User: Which surface of cytochrome c6 from Cladophora glomerata does this nanobody cover?

Target: VDAELLADGKKVFAGNCAACHLGGNNSVLADKTLKKDAIEKYLEGGLTLEAIKYQVNNGKGAMPAWADRLDEDDIEAVSNYVYDQAVNSKW

Starting nanobody: EVQLVESGGGLVQPGGSLTLSCAASGFIAKLLHMAWYRQAPGKKRELVAGITDDGKPTYADSVKGRFTISRDNAKNSVYLQMNSLRAEDTAVYYCAALGKDPNLPKGQFYWGQGTLVTVSS

Predicted structure:
């Protein structure tokens, strides 16, 4: 994964997602974190880049859809960031 | 239409204090999460502090111990007490909220217009 893409994703995360997901957590539904085990258990489609992008684009329950608020490049970047952080247990 | 209106920004000397307020108006069935972000000139927006509907706060490392977030659910308002202010805290501070309208299938994320805080000698 391109380091520049991950850096962009981190910035998108900090400016949009971190209110609820700081540190890979979930301040709305505490058990449904962005950590590897939780994503594998709770995300429809499991821990894949495509599943993360889908949920970011479309939202779920209390999580809003971001397709109308972030452009495609930002969604790609933040989804790659979340994937990398989860797969590599960086959070 | 939900609107978030910030107030309390201004000019303050280093070491000083300010309290920011943000009130939600226009309706809303339920505000779940409220937060403060900031954006300094030439920089991207970043989280400052967040607070859940039951009052659990979260802070960015750069402000821990200096800033305190609180909320008043009866007034749909969130507050940021800023102490020991530094020049690097100069930014436009944005109120944000996650709301859930029972008539909509997904949550909605709302931004305020921003209030300027300048920390300068």
């Amino acid at each position: 994964v391109d380091a520049e893409l991950l850096a962009d994703g981190k910035k998108v995360f900090a400016g949009n997602c971190a209110a609820c997901h700081l540190g890979g957590n979930n301040s709305v539904l505490a058990d449904k974190t962005l950590k590897k085990d939780a994503i594998e258990k709770y995300l429809e489609g499991g821990l894949t880049l495509e599943a993360i992008k889908y949920q970011v684009n479309n939202g779920k329950g209390a999580m809003p859809a971001w397709a109308d608020r972030l452009d495609e490049d930002d969604i790609e970047a933040v989804s790659n960031y979340v994937y990398d952080q989860a797969v590599n247990s960086k959070w | 239409e939900v609107q978030l209106v910030e107030s309390g920004g201004g000019l303050v000397q280093p070491g000083g204090s300010l309290t920011l307020s943000c009130a939600a108006s226009g309706f809303i069935a339920k505000l779940l999460h409220m937060a403060w972000y900031r954006q300094a000139p030439g920089k991207k927006r970043e989280l400052v502090a967040g607070i859940t509907d039951d009052g659990k706060p979260t802070y960015a490392d750069s402000v821990k111990g200096r800033f305190t977030i609180s909320r008043d659910n009866a007034k749909n308002s969130v507050y940021l007490q800023m102490n020991s202010l530094r020049a690097e805290d100069t930014a436009v501070y944005y109120c944000a909220a996650l709301g859930k309208d029972p008539n909509l299938p997904k949550g909605q994320f709302y931004w305020g217009q921003g209030t300027l805080v300048t920390v300068s000698s």

Model: The modelled site includes the target's helical residues K11, A14 to C20 and N58, and its loop residues L22, S27, V28, G59 to P64, W66 and R69. All structures and binding effects here are computed, not measured, and may be mistaken. Numbering is sequential along each chain and follows no antibody scheme.

User: What does H33L do in the binder's CDR1?

Model: Predicted affinity increases greatly, and this design becomes the reference, the base for further mutations. The starting nanobody has no reliable placement, whereas L33 rests against target A19 and C20. This nonpolar patch probably suits leucine better than polar histidine.

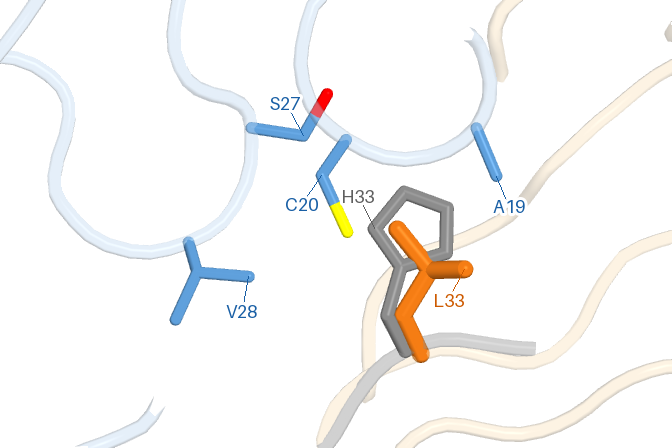
H33L near target A19 and C20, with the old side chain gray, the new one orange and target residues blue. The close-ups each come from a single predicted structure, whose polar contacts are dashed; the discussion ignores those that don't recur across predictions.

User: What about L33G with G107V in CDR3?

Model: The design is predicted to bind far worse and has no dependable pose. Glycine removes the side chain that meets target A19 and C20, while valine may crowd the backbone hydrogen bond between binder G107 and target G61. Either could be responsible.

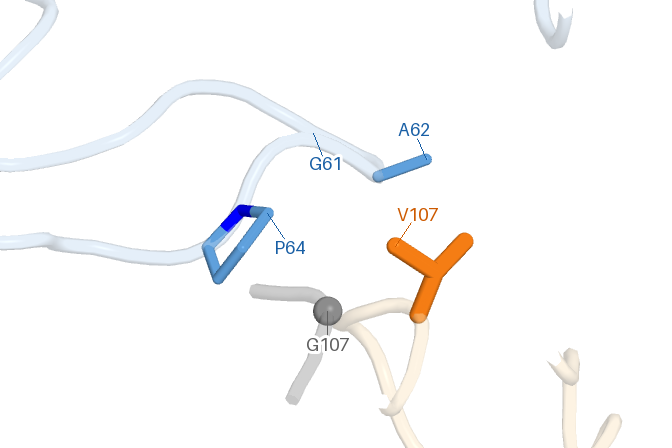
G107V with target G61, A62 and P64.

User: And P57T in CDR2?

Model: Predicted affinity is essentially unchanged, so the reference stays. Neither side chain makes lasting contact with the target. Binder R45 gains packing and a backbone hydrogen bond with target G15, without evident benefit.

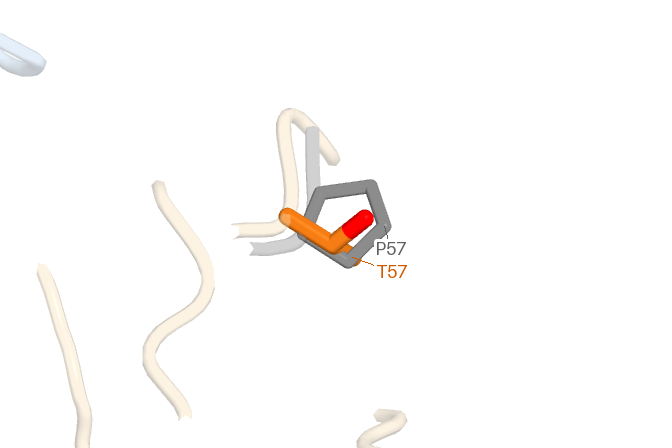
P57T, with no target residue close enough to draw.

User: How do L32D, T58W and F109I fare together?

Model: They are expected to reduce affinity sharply, and the pose becomes uncertain. In the reference, binder L32 grazes target V28 and A62, and T58 grazes target L22 and S27. F109 in CDR3 lies against target W66 and hydrogen bonds through its backbone to R69. New charge, extra bulk or the lost ring could each matter.

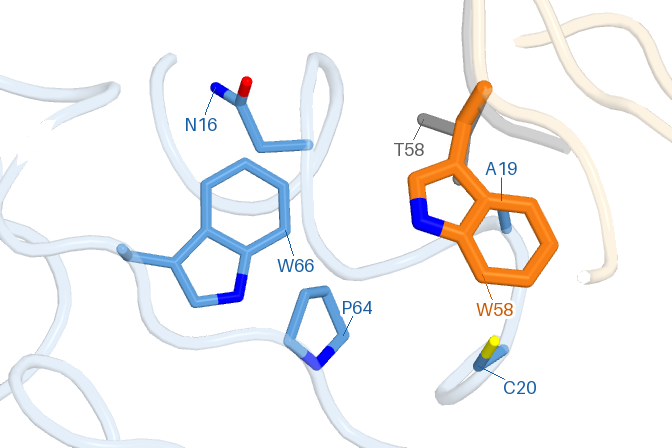
T58W with target N16, A19 and W66, the old binder overlaid on the new pose.

User: What happens with T58I alone?

Model: It ranks about the same and is not kept. Isoleucine in this CDR2 position packs against target A19 and L22, where threonine only skims the surface, and binder R45 again engages target G15. Added contact need not raise predicted affinity.

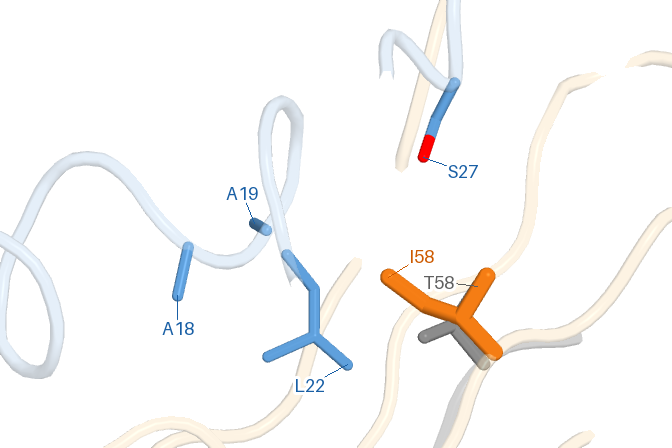
T58I with target A18, A19, L22 and S27.

User: And L32Y in CDR1?

Model: It is predicted to impair binding. Tyrosine sits more fully against target V28 and A62 than leucine does, so the contacts do not explain the loss. L32 stays.

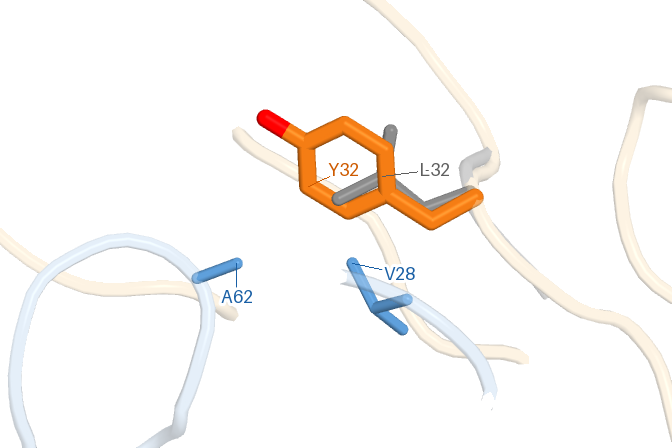
L32Y with target V28 and A62.

User: What does A35F do?

Model: Predicted affinity decreases steeply, and no convincing pose remains. Binder A35, in CDR1, just reaches target A19. A phenyl ring probably needs more room than this spot offers.

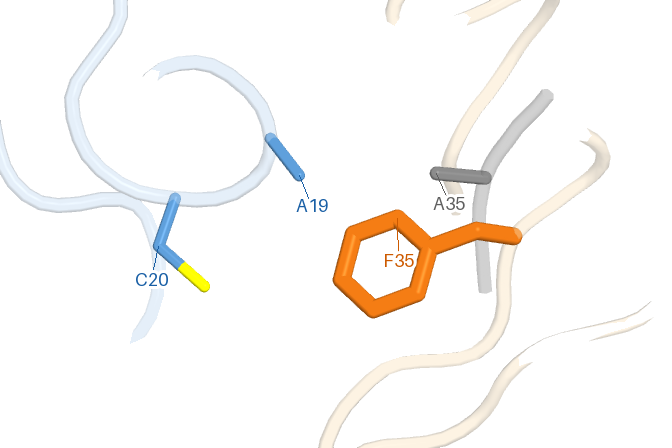
A35F with target A19 and C20.

User: How about K106N with F109N, both in CDR3?

Model: The pair ranks far worse, with no trustworthy placement. Binder K106 normally lies along target G59 and K60 and hydrogen bonds to the N58 backbone, while F109 covers target W66. Short, polar asparagine plausibly replaces neither the reach nor the ring, but the effects are not separated.

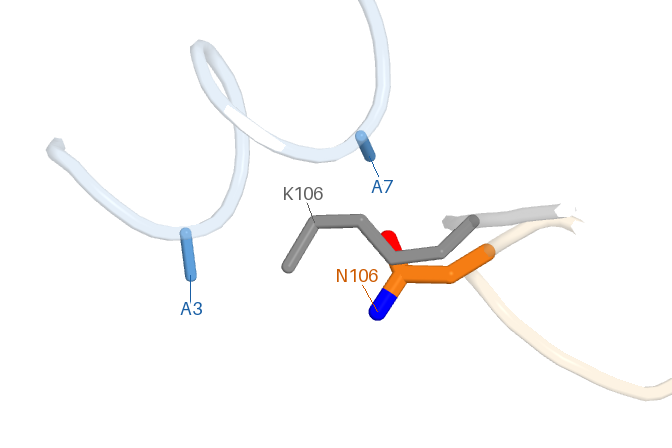
K106N with target A3 and A7, the old binder overlaid on the new pose.

User: And K106R with Q108R?

Model: This design is predicted to bind better and becomes the reference, with L33 retained. R106 keeps lysine's contacts and adds a hydrogen bond to the target G59 backbone, consistent with arginine's ability to bridge carbonyls. R108 trades glutamine's hydrogen bond to target R69 for a seemingly unfavorable meeting of positive charges. Elsewhere, binder R45 bonds to the target G15 backbone and binder K100 meets target A62. R106 is the likelier contributor, though it is not isolated.

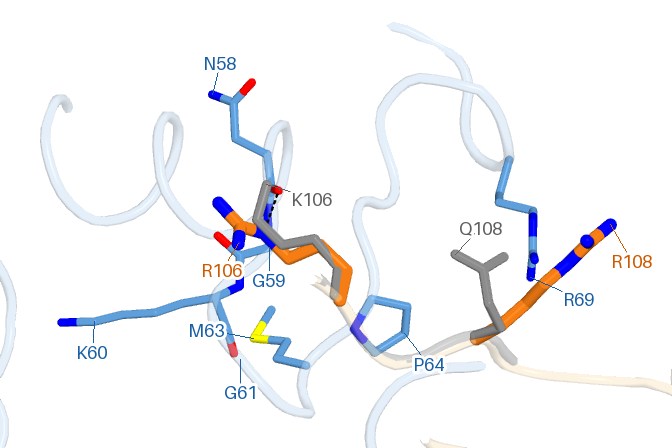
K106R and Q108R with target N58, G59, K60 and R69.

User: What comes of L33V, T58Q and K100Y?

Model: Together they are expected to enhance affinity, and all three enter the reference. V33 preserves the packing against target A19 and C20, and Q58 remains marginal at target L22 and S27. In CDR3, Y100 extends lysine's contact with target A62 to G61, perhaps because a flat ring fits well over glycine. Binder F109 also gains target A19. No single mutation can take the credit.

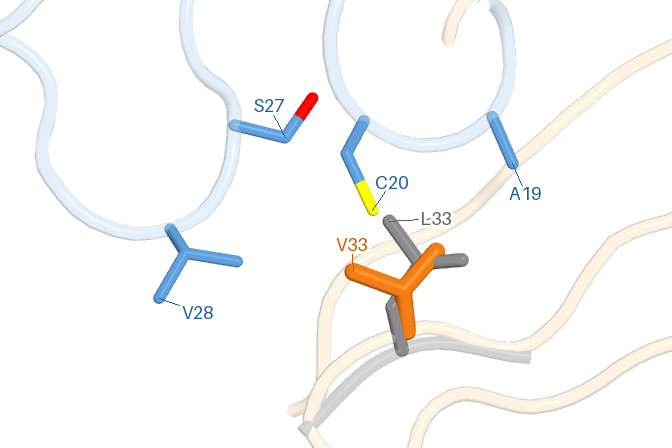
L33V with target A19, C20, S27 and V28.

User: What about R106S?

Model: Predicted affinity decreases. Serine still touches target G59 but loses K60 and the hydrogen bonds to the N58 and G59 backbone. It is probably too short to reach them, and R106 stays.

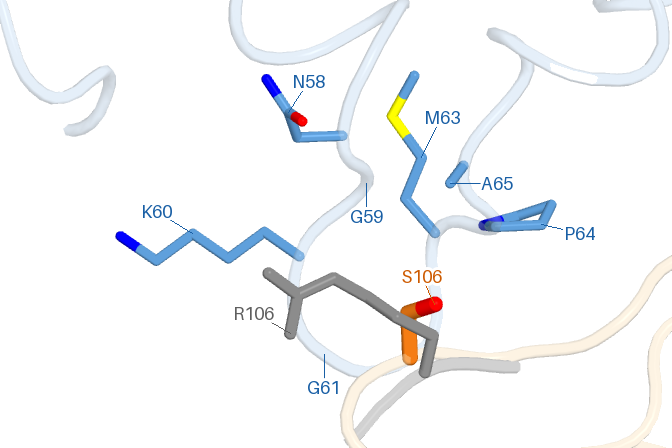
R106S with target N58, G59 and K60.

User: And V33L with D101E?

Model: The design ranks worse. Leucine covers target A19 and C20 as valine does, and neither acid at CDR3 position 101 holds a contact. Binder Y100 loses target G61 and R106 loses its bond to target G59, although Q58 and R106 gain packing with target L22 and P64, respectively. Either mutation might shift CDR3.

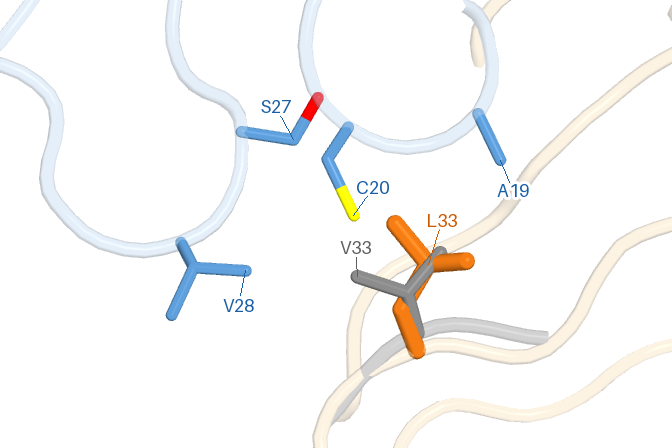
V33L with target A19, C20, S27 and V28.

User: How do A29F, K30N and D53S fare?

Model: They are predicted to impair binding severely, leaving the pose unresolved. None of these CDR1 and CDR2 positions consistently touches the target in the reference, so contacts give no explanation. Altered loop shape is one possibility.

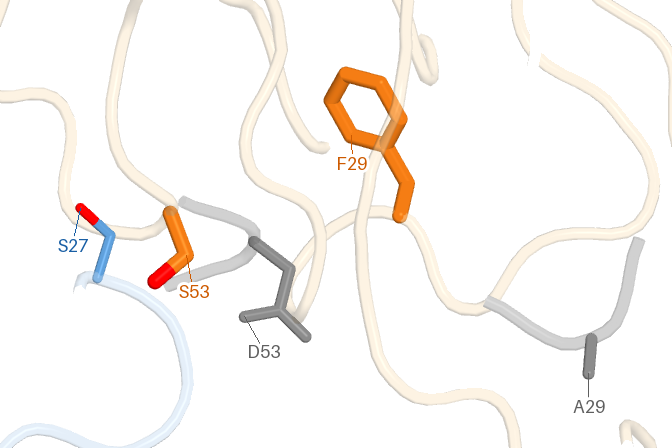
D53S and A29F with target S27.

User: What about P105N with G107M?

Model: Predicted affinity decreases greatly. N105 gives up proline's faint contact with target G61, and M107 rests on target A62 in place of glycine's backbone bond to G61. Binder Y100 leaves target G61 and A62, while R106 loses its bond to target N58 and forms a salt bridge with D68. Proline and glycine both shape backbones, so replacing them may rearrange CDR3.

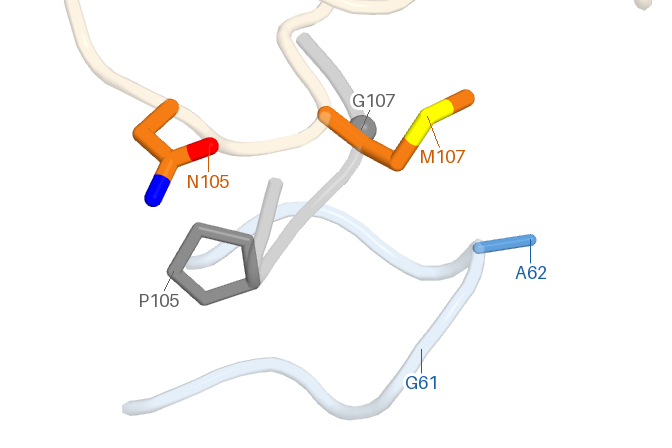
G107M and P105N with target G61 and A62.

User: And I28T, P57T and Q58I?

Model: This combination is predicted to bind worse. Binder positions 28 and 57 have no stable contact before or after. I58 settles against target A19 and L22, but V33 loses target C20 and F109 loses target A19. T57 and I58 are each neutral in an earlier reference, so the cause could be I28T, the loss of glutamine or the combination.

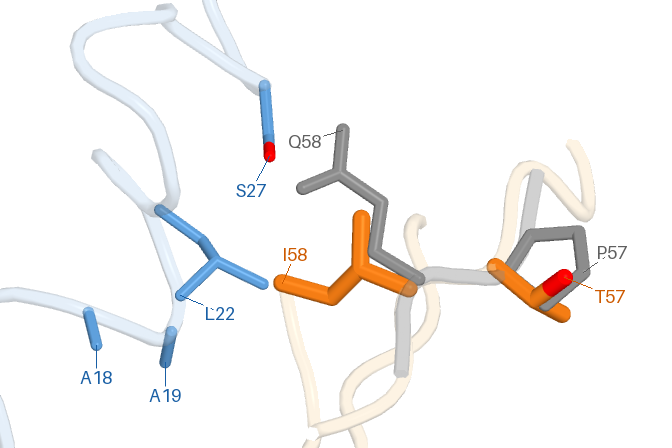
Q58I and P57T with target A19, L22 and S27.

User: What do V33L and R106T do together?

Model: They are expected to reduce affinity. L33 still meets target A19 and C20, though binder F109 loses A19. T106 stays against target G59 and K60 but lacks arginine's hydrogen bonds to the backbone. That echoes R106S, although V33L may contribute.

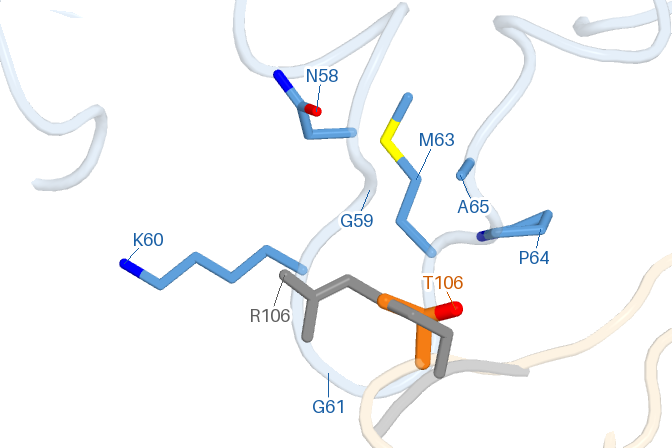
R106T with target N58, G59 and K60.

User: How about Y100L?

Model: Predicted affinity holds roughly steady, and Y100 stays. Leucine keeps target A62 but not G61, and binder R108 no longer sits close to target R69. These changes may offset each other, or the ring may simply be dispensable.

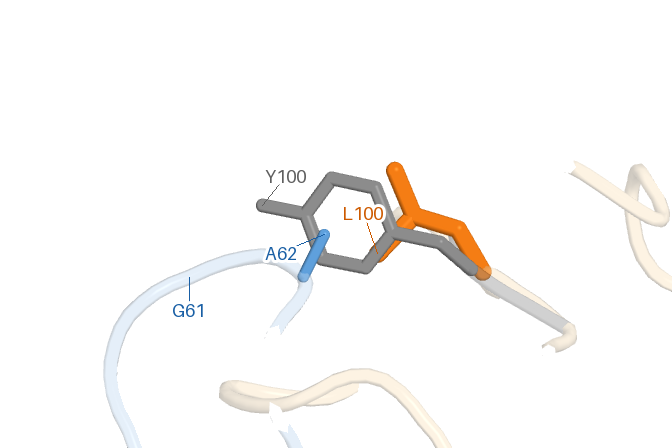
Y100L with target G61 and A62.

User: And F109S?

Model: The design is predicted to bind worse. Serine keeps the backbone hydrogen bond to target R69 and adds one from its side chain, but loses the packing against target A19 and W66. The polar gain apparently does not repay the lost nonpolar contact.

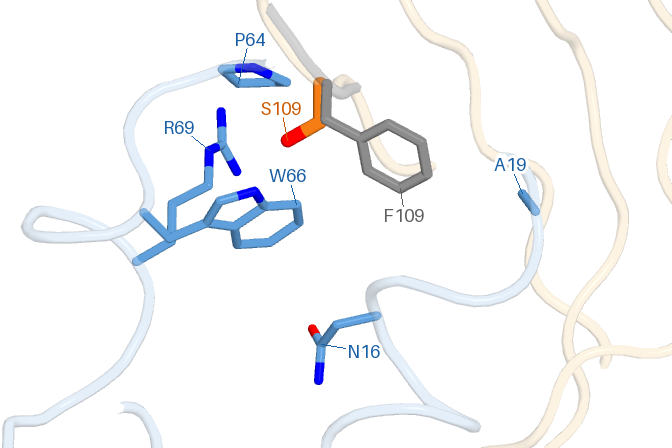
F109S with target A19, W66 and R69.

User: Which design ranks best overall, and what does this target want?

Model: The best carries H33V, T58Q, K100Y, K106R and Q108R. It is predicted to bind far better than the start, with a confidently modelled interface.

Its sequence: EVQLVESGGGLVQPGGSLTLSCAASGFIAKLLVMAWYRQAPGKKRELVAGITDDGKPQYADSVKGRFTISRDNAKNSVYLQMNSLRAEDTAVYYCAALGYDPNLPRGRFYWGQGTLVTVSS

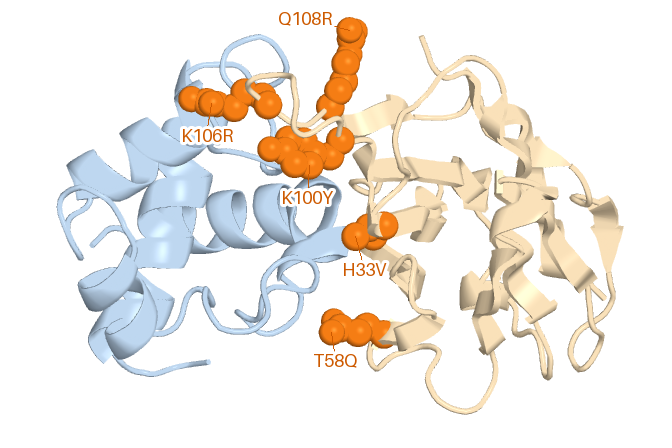
The whole final complex, with the target pale blue, the binder pale orange and side chains that differ from the start as orange spheres.

The predictions favor an aliphatic side chain, valine or leucine, at binder position 33 against target A19 and C20, and phenylalanine at 109 against target A19 and W66. At 106 they favor a long hydrogen bond donor, with arginine reaching the target backbone at N58 and G59. Glycine at 107 pairs with the backbone of target G61, and either tyrosine or leucine at 100 covers target A62.

The binder's framework also carries part of the modelled interface. Y37 hydrogen bonds to target N16 and A19, R45 to G15 and N16, and L47 to A14. Binder K44, T52 and L98 rest against target K11, S27 and P64, respectively. None of these positions is varied, so their preferences are unknown.

The predictions argue against large aromatics at binder positions 32 and 35, histidine at 33, and short polar residues at 106 or 109. Combined mutations also suggest caution in replacing P105 and G107, or several loop residues at once, even those that make no steady contact with the target.